Student: What does the starting design look like, and how does it sit on its target?

Target, a putative GlcG protein from Sphingomonadales: MEVIKPRATITGAVAARMLARVYEQAEADGKAVFVSVVDGSGQLMGMLSHENAAPICRQISQDKAYTACVTGRRTALWRDYVLSCPEEERHLMLSQPRYIAAGGGSPIVVDGMVVGGIGVSGASQQDDEDLAELGVKVALGA

Starting design, a 65-residue minibinder: MMTDDEYSRRISDLLVRAFREGDEDALEELRELARSGRLTFRQLYIGAAMLDSEMAHIVDEVLAR

Predicted structure:
């Protein structure tokens, strides 16, 4: 019986490239965002911030990255699930700390393993989601 | 008189209408509730995350008071 298991995670170099590329794309699109990247354990590796993004979006971008990493699912899918629940259950699910029911968080998956997550906040949920997915493509070599 | 539970369900309904249905009246009601200090921190946070940049800025102004 194994006492420990190795766990893969993204590298700092990849995280840096993701942050830069996504920030540059958002700015080119005229969007003021926070971008956060977490490692395979959900720990923050880095963040970039636009000076015109609302300060609350800092924490939101980190929670999106965390939620995506921990659940292994895009946060838009978590949102859609929550919004489909009966009103009583929806209230309880929306109250969960650290888990955020808003699009813009994407897991980084390599060979079926979640090795990190990225979160974007400051634009529309759809824009945030598109930017987060761009970050995943960058991480995977696109 | 609305209980805390009933109020929370009303806010949840407004969020769904504002986001999923594009209901502008629900969105403006949420903005006014935020400005008047009638949303909990968690409701403000969810609103900032789910809605638009104007809502996010309103939330930050309220939290900075």
């Amino acid at each position: 019986m194994e006492v420990i298991k190795p766990r893969a995670t993204i590298t700092g170099a990849v995280a840096a490239r993701m942050l830069a590329r996504v920030y540059e794309q958002a700015e080119a699109d005229g969007k003021a965002v926070f971008v956060s990247v977490v490692d395979g354990s959900g720990q923050l590796m880095g963040m970039l911030s636009h000076e015109n993004a609302a300060p609350i979006c800092r924490q939101i971008s980190q929670d999106k990255a965390y939620t995506a990493c921990v659940t292994g699912r895009r946060t838009a899918l978590w949102r859609d699930y929550v919004l489909s629940c009966p009103e009583e259950e929806r209230h309880l699910m929306l109250s969960q700390p650290r888990y955020i029911a808003a699009g813009g968080g994407s897991p980084i998956v390599v060979d079926g393993m979640v090795v990190g997550g990225i979160g974007v906040s400051g634009a529309s949920q759809q824009d945030d989601e598109d930017l987060a997915e761009l970050g995943v493509k960058v991480a995977l070599g696109a | 008189m609305m209980t805390d539970d009933e109020y929370s369900r009303r806010i949840s309904d407004l969020l769904v209408r504002a986001f999923r249905e594009g209901d502008e009246d629900a969105l403006e009601e949420l903005r006014e509730l935020a400005r008047s200090g009638r949303l909990t921190f968690r409701q403000l946070y969810i609103g900032a995350a789910m809605l638009d940049s104007e809502m996010a800025h309103i939330v930050d102004e309220v939290l900075a008071r």

Tutor: All structures and outcomes here are predicted, and none rests on a binding measurement. Binder helix 3 places Tyr45, Ala48 and Ala49 against a hydrophobic patch formed by the target's Ile56, Ile60 and Ile100, while Arg42 hydrogen bonds to target backbone. Helix 1 lies along target Arg79, Leu83, Glu87 and Arg90, and helix 4 meets the stretch from Ala54 to Ile56. Each trial mutates the incumbent, the best binder so far, and is judged against it.

Student: What does F19H+R42Y do?

Tutor: It is predicted to impair binding, and no reliable pose emerges. Phe19 lay against target Arg79, Leu83 and Gln125, and Arg42 bonded to the backbone of target Leu94, Gln96 and Tyr99. Tyrosine probably cannot reproduce those bonds, though either mutation could be responsible.

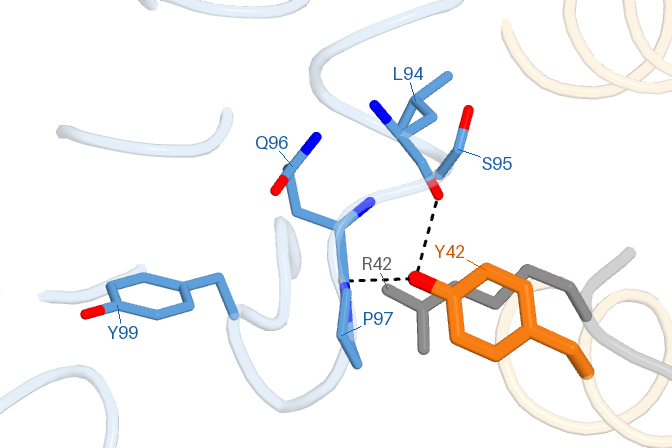
R42Y near target Leu94, Gln96 and Tyr99, with the old side chain gray, the new one orange and target residues blue. These views use one predicted model apiece and draw its polar contacts as dashes; the text follows the consensus of the predictions, so the two can differ.

Student: What about A56M+D60P, in helix 4?

Tutor: The modelled interface deteriorates, leaving the placement uncertain. Ala56 only grazed the target, but Asp60 touched its Ala54, Pro55 and Ile56 and bonded to the Ile56 backbone. Proline would forfeit that bond and may distort the helix.

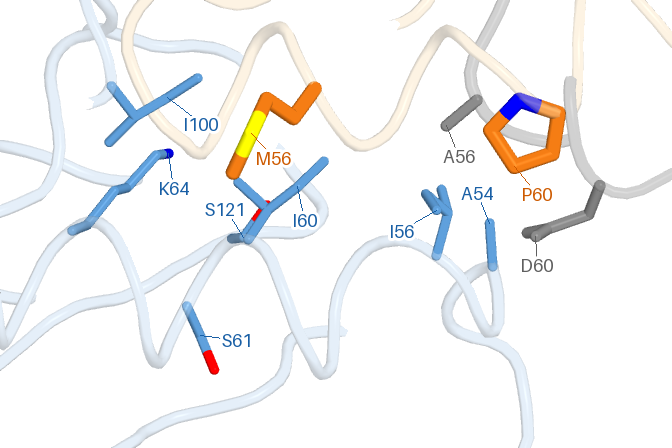
A56M+D60P laid onto the earlier design's pose, near target Ala54, Ile56 and Ile60.

Student: And F19L+A49Y?

Tutor: This pair is predicted to impair binding, with no dependable pose. Ala49 nestled against target Ile60 and Ile100, where tyrosine may be too bulky. Leucine also removes the ring that faced target Arg79 and Leu83.

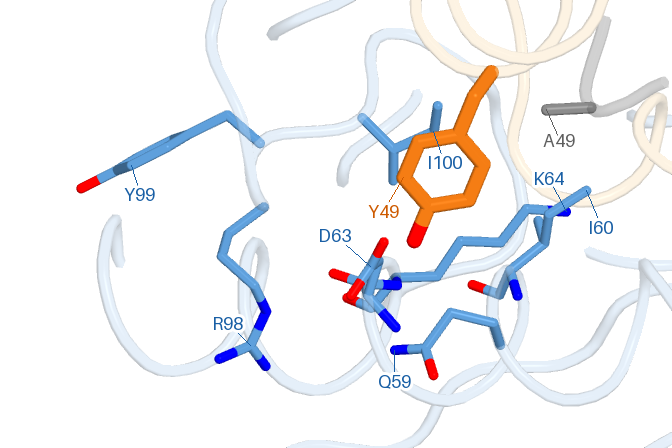
A49Y laid onto the earlier design's pose, near target Ile60, Asp63 and Ile100.

Student: How does R9I+F19W+A56S fare?

Tutor: The modelled interface deteriorates, and the binder has no clear placement. Isoleucine removes Arg9's positive charge beside target Glu87, tryptophan enlarges the ring at 19, and serine alters a marginal contact. Their effects cannot be separated.

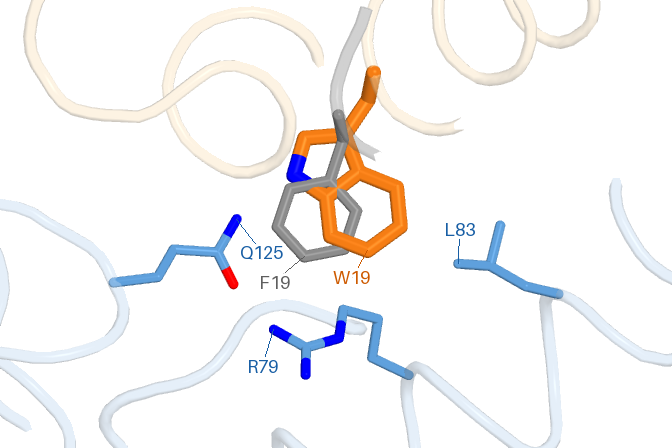
F19W beside target Arg79, Leu83 and Gln125.

Student: What comes of D13E+F19Q?

Tutor: It is predicted to improve binding and becomes the incumbent. Like Asp13, Glu13 sits near the target's negative Glu87, but the longer side chain also forms a salt bridge with target Arg90. Gln19 keeps phenylalanine's packing on target Arg79 and Leu83 and adds a hydrogen bond to Gln125. Both plausibly help by supplying polar partners.

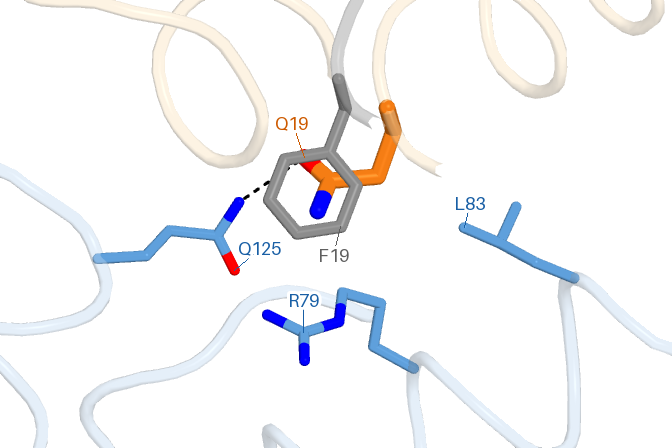
F19Q beside target Arg79, Leu83 and Gln125.

Student: What happens with A48V+D60R?

Tutor: The modelled interface deteriorates sharply, and no trustworthy pose remains. Ala48 rested on target Ile56, and Asp60 on Pro55. Branched valine may crowd the former contact, while arginine brings extra length and the opposite charge to the latter.

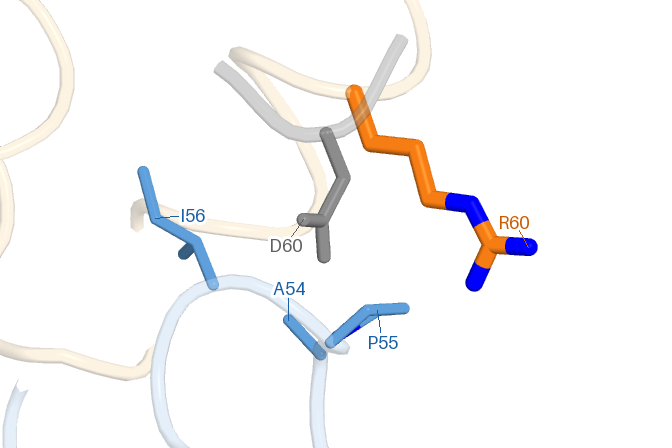
D60R beside target Ala54, Pro55 and Ile56.

Student: And R42H+H57F?

Tutor: This is predicted to improve binding greatly, so both mutations carry forward. Of arginine's backbone bonds, His42 keeps only the one to target Leu94, but it also packs on Ser95. Phe57 settles on target Ala54, which His57 no longer touched steadily. Elsewhere, binder Ser12 gains a hydrogen bond to target His91, so a wider adjustment may contribute.

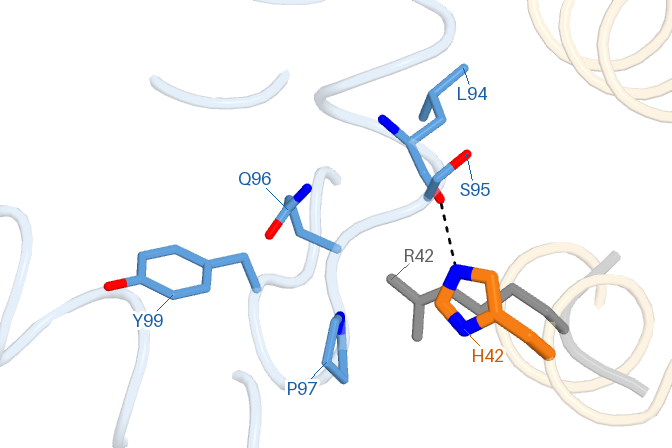
R42H beside target Leu94, Ser95 and Gln96.

Student: What does R9Q+A49L give?

Tutor: It is predicted to impair binding severely, with the pose left unresolved. Arg9 was packing on target His91 and forming a salt bridge with Glu88, which neutral glutamine cannot make. Leucine may also overfill Ala49's space against target Ile60.

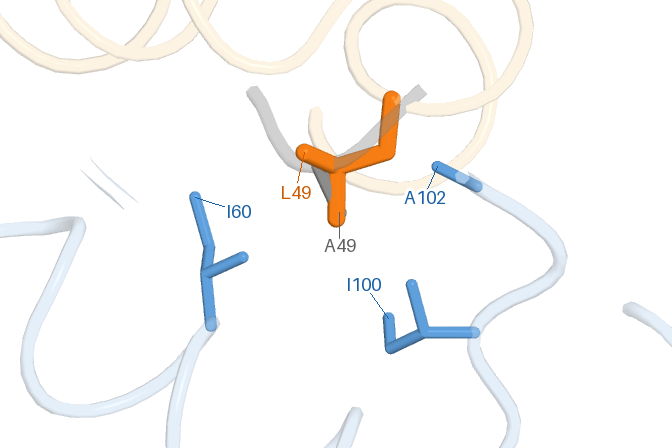
A49L beside target Ile60, Ile100 and Ala102.

Student: How about S8D+R31K?

Tutor: The modelled interface is essentially unchanged, and the incumbent stays. Serine and aspartate at 8 both merely brush target His91, and neither residue at 31, in helix 2, makes a lasting target contact.

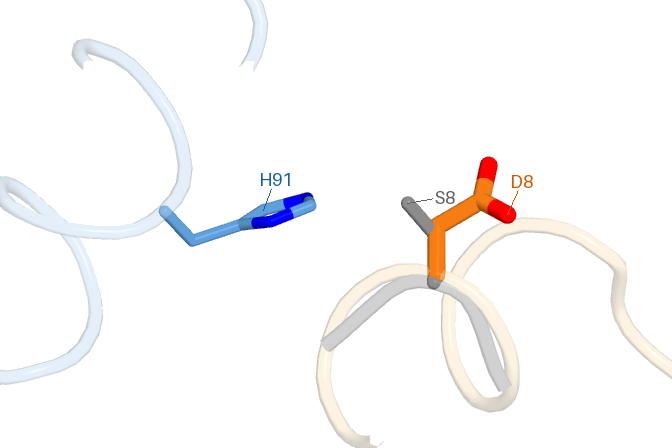
S8D near target His91.

Student: What follows from E13Y+F57A?

Tutor: A large deterioration of the modelled interface. Tyr13 loses glutamate's salt bridge to target Arg90 and its packing on Glu87, while Ala57 no longer reaches target Ala54. Two separate footholds disappear together.

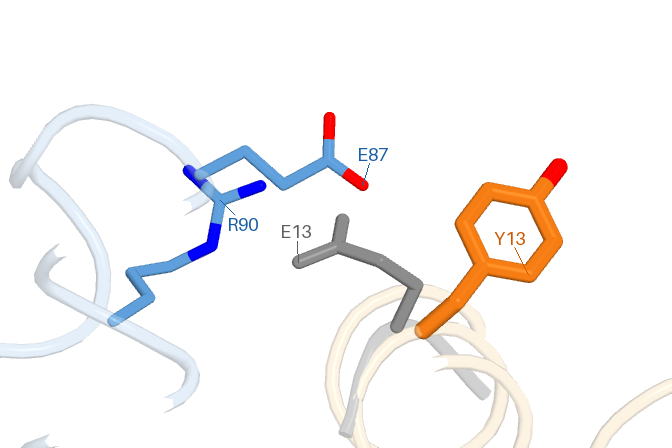
E13Y near target Glu87 and Arg90.

Student: And F57L+L63M?

Tutor: The modelled interface deteriorates. Leu57 loses the ring's contact with target Ala54, and Met63 loses leucine's faint touch on target Ile56. Binder Asp60 also gives up its packing and backbone bond there, suggesting that helix 4 sits less snugly.

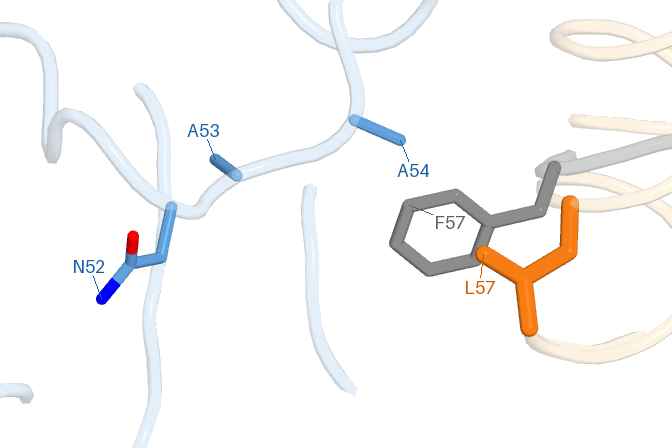
F57L near target Asn52, Ala53 and Ala54.

Student: What is the effect of M50L+V59A?

Tutor: It is predicted to impair binding substantially. The binder's backbone at 50 still bonds to target Gln125, but leucine packs on target Arg79 and Ala102, whereas methionine reached Leu94. Binder Val16 also loses target Leu83. Position 59 hardly meets the target either way, so methionine's flexible reach may matter, although V59A could weaken the binder's own packing.

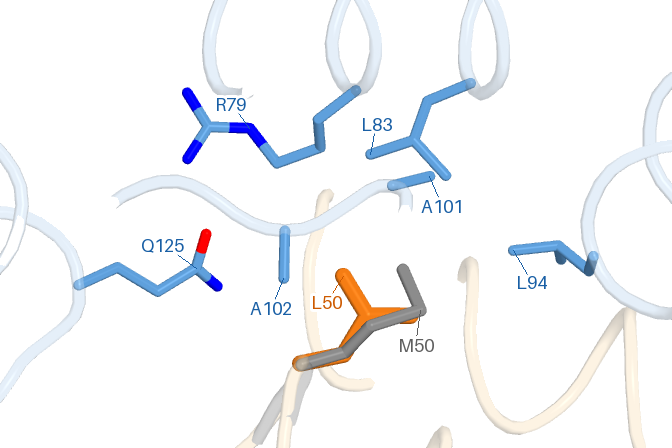
M50L among target Arg79, Leu94, Ala102 and Gln125.

Student: What about R31K+F41E+F57H?

Tutor: The modelled interface improves, and all three enter the incumbent. His57, the starting residue, packs on target Ala54 as phenylalanine did. Positions 31 and 41 have no stable target contact before or after. Binder Gln19 regains target Leu83 and Ala49 regains Ile100, but the mutated residues' own contacts do not explain the gain.

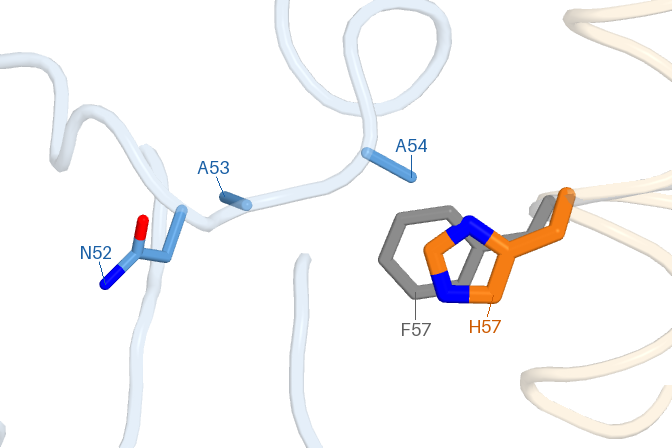
F57H near target Asn52, Ala53 and Ala54.

Student: How does E13D+R20M+H42W turn out?

Tutor: It is predicted to impair binding markedly. The shorter Asp13 loses the salt bridge to target Arg90. Met20 still touches target Leu83 but lacks arginine's bond to its backbone. Trp42 keeps histidine's contacts and adds target Pro97, so the losses along helix 1 seem the likelier cause.

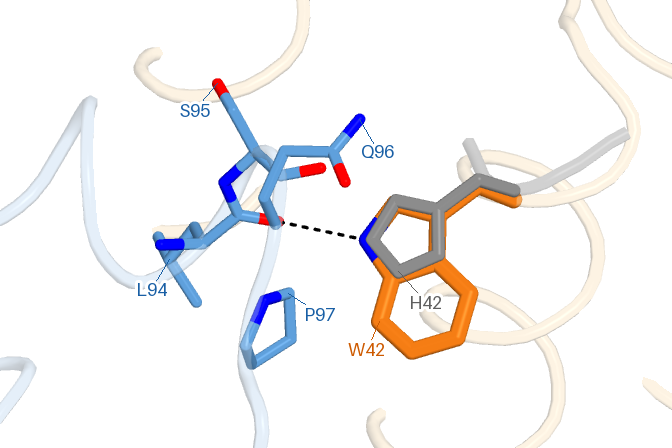
H42W beside target Leu94, Ser95 and Pro97.

Student: And H42R+G47L?

Tutor: The modelled interface deteriorates. Arg42 bonds to the backbone of target Leu94 and Gln96 but gives up packing on Ser95, and binder Ser12 trades target His91 for Arg90. This fits a preference for histidine at 42. However, Leu47, which like glycine has no persistent target contact, could disturb the binder itself.

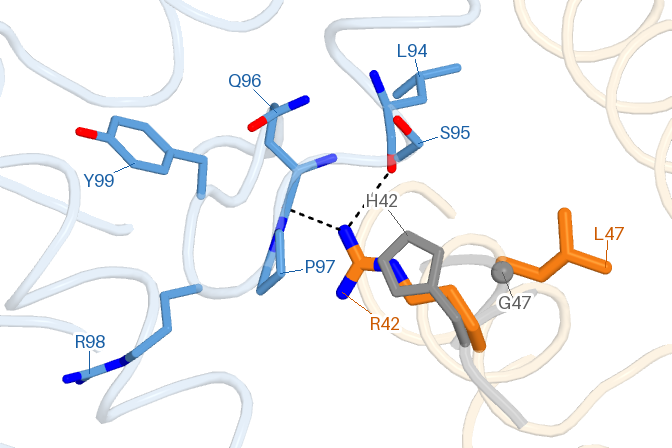
H42R+G47L near target Leu94, Ser95 and Gln96.

Student: What does Q19D+H42S do?

Tutor: It is predicted to impair binding heavily, and no convincing pose is found. Both side chains shrink. Aspartate may fall short of Gln19's partners, target Arg79, Leu83 and Gln125, and serine may miss His42's, target Leu94 and Ser95.

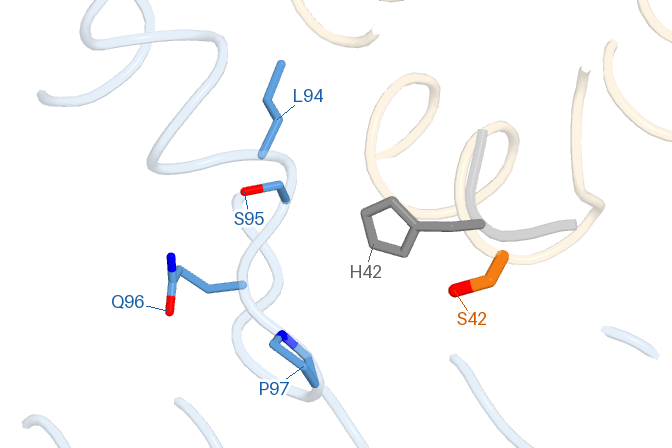
H42S near target Leu94, Ser95 and Gln96.

Student: What about S8Y+A49I?

Tutor: The modelled interface deteriorates badly, with no settled placement. Tyrosine adds bulk where Ser8 skimmed target His91, and isoleucine puts a branched side chain where Ala49 met target Ile60 and Ile100. Crowding at 49 would fit the earlier trials.

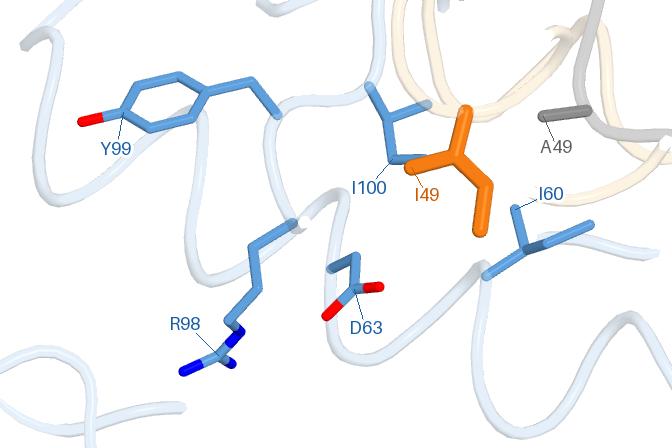
A49I laid onto the earlier design's pose, near target Ile60, Asp63 and Ile100.

Student: And V16I+A49Y+V59I?

Tutor: This is predicted to impair binding strongly. Ile16 adds target Leu94 to valine's contacts with Leu83 and Arg90, Tyr49 adds target Ala101 to Ile60 and Ile100, and position 59 stays marginal. Yet binder Gln19 stops packing on target Arg79 and Leu83, and Arg20 on Leu83. The added bulk may lever helix 1 away.

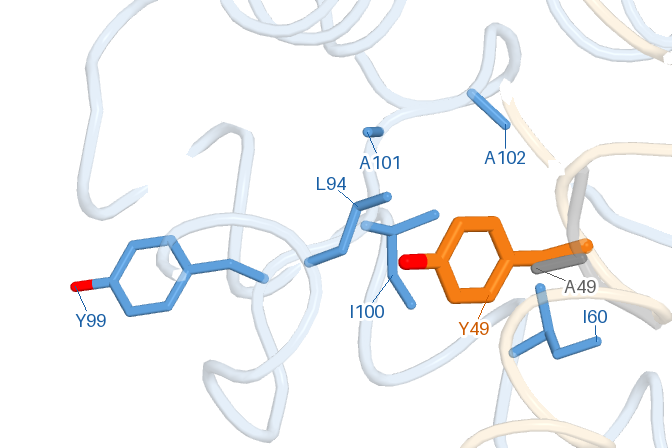
A49Y among target Ile60, Ile100 and Ala101.

Student: Which design is best overall?

Tutor: The incumbent from trial 13, which differs from the start by D13E+F19Q+R31K+F41E+R42H. It is predicted to bind far better than the starting design, and its modelled interface is a confident one.

Final design: MMTDDEYSRRISELLVRAQREGDEDALEELKELARSGRLTEHQLYIGAAMLDSEMAHIVDEVLAR

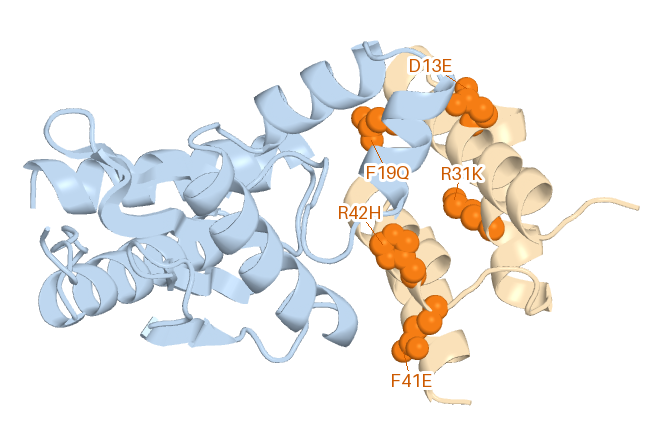
The final complex, with the target pale blue, the binder pale orange and side chains that differ from the start as orange spheres.

Student: So what does this target want from a binder?

Tutor: The predictions favor a close fit of helix 3 on the hydrophobic patch, with small alanines at 48 and 49 and flexible Met50 reaching target Leu94. Tyr45, never varied, packs across the patch and hydrogen bonds to target Asp63 and nearby backbone. At 42 they favor histidine, which combines a backbone bond to target Leu94 with packing on Ser95.

Along helix 1, they favor polar side chains long enough to reach their target partners: Arg9 to Glu88, Glu13 to Arg90, Gln19 to Gln125 and Arg20 to the Leu83 backbone. Binder Ser12 and Val16 sit between these, on target His91 and Leu83. In helix 4, they favor a ring at 57 against target Ala54, and Asp60 bonding to the target's Ile56 backbone.

The predictions argue against enlarging 48 or 49, shortening 13 or 19, and placing proline or arginine at 60. Every trial combined mutations, so these preferences are inferences, with the firmest support at 49, where each variant carrying a larger residue fared worse.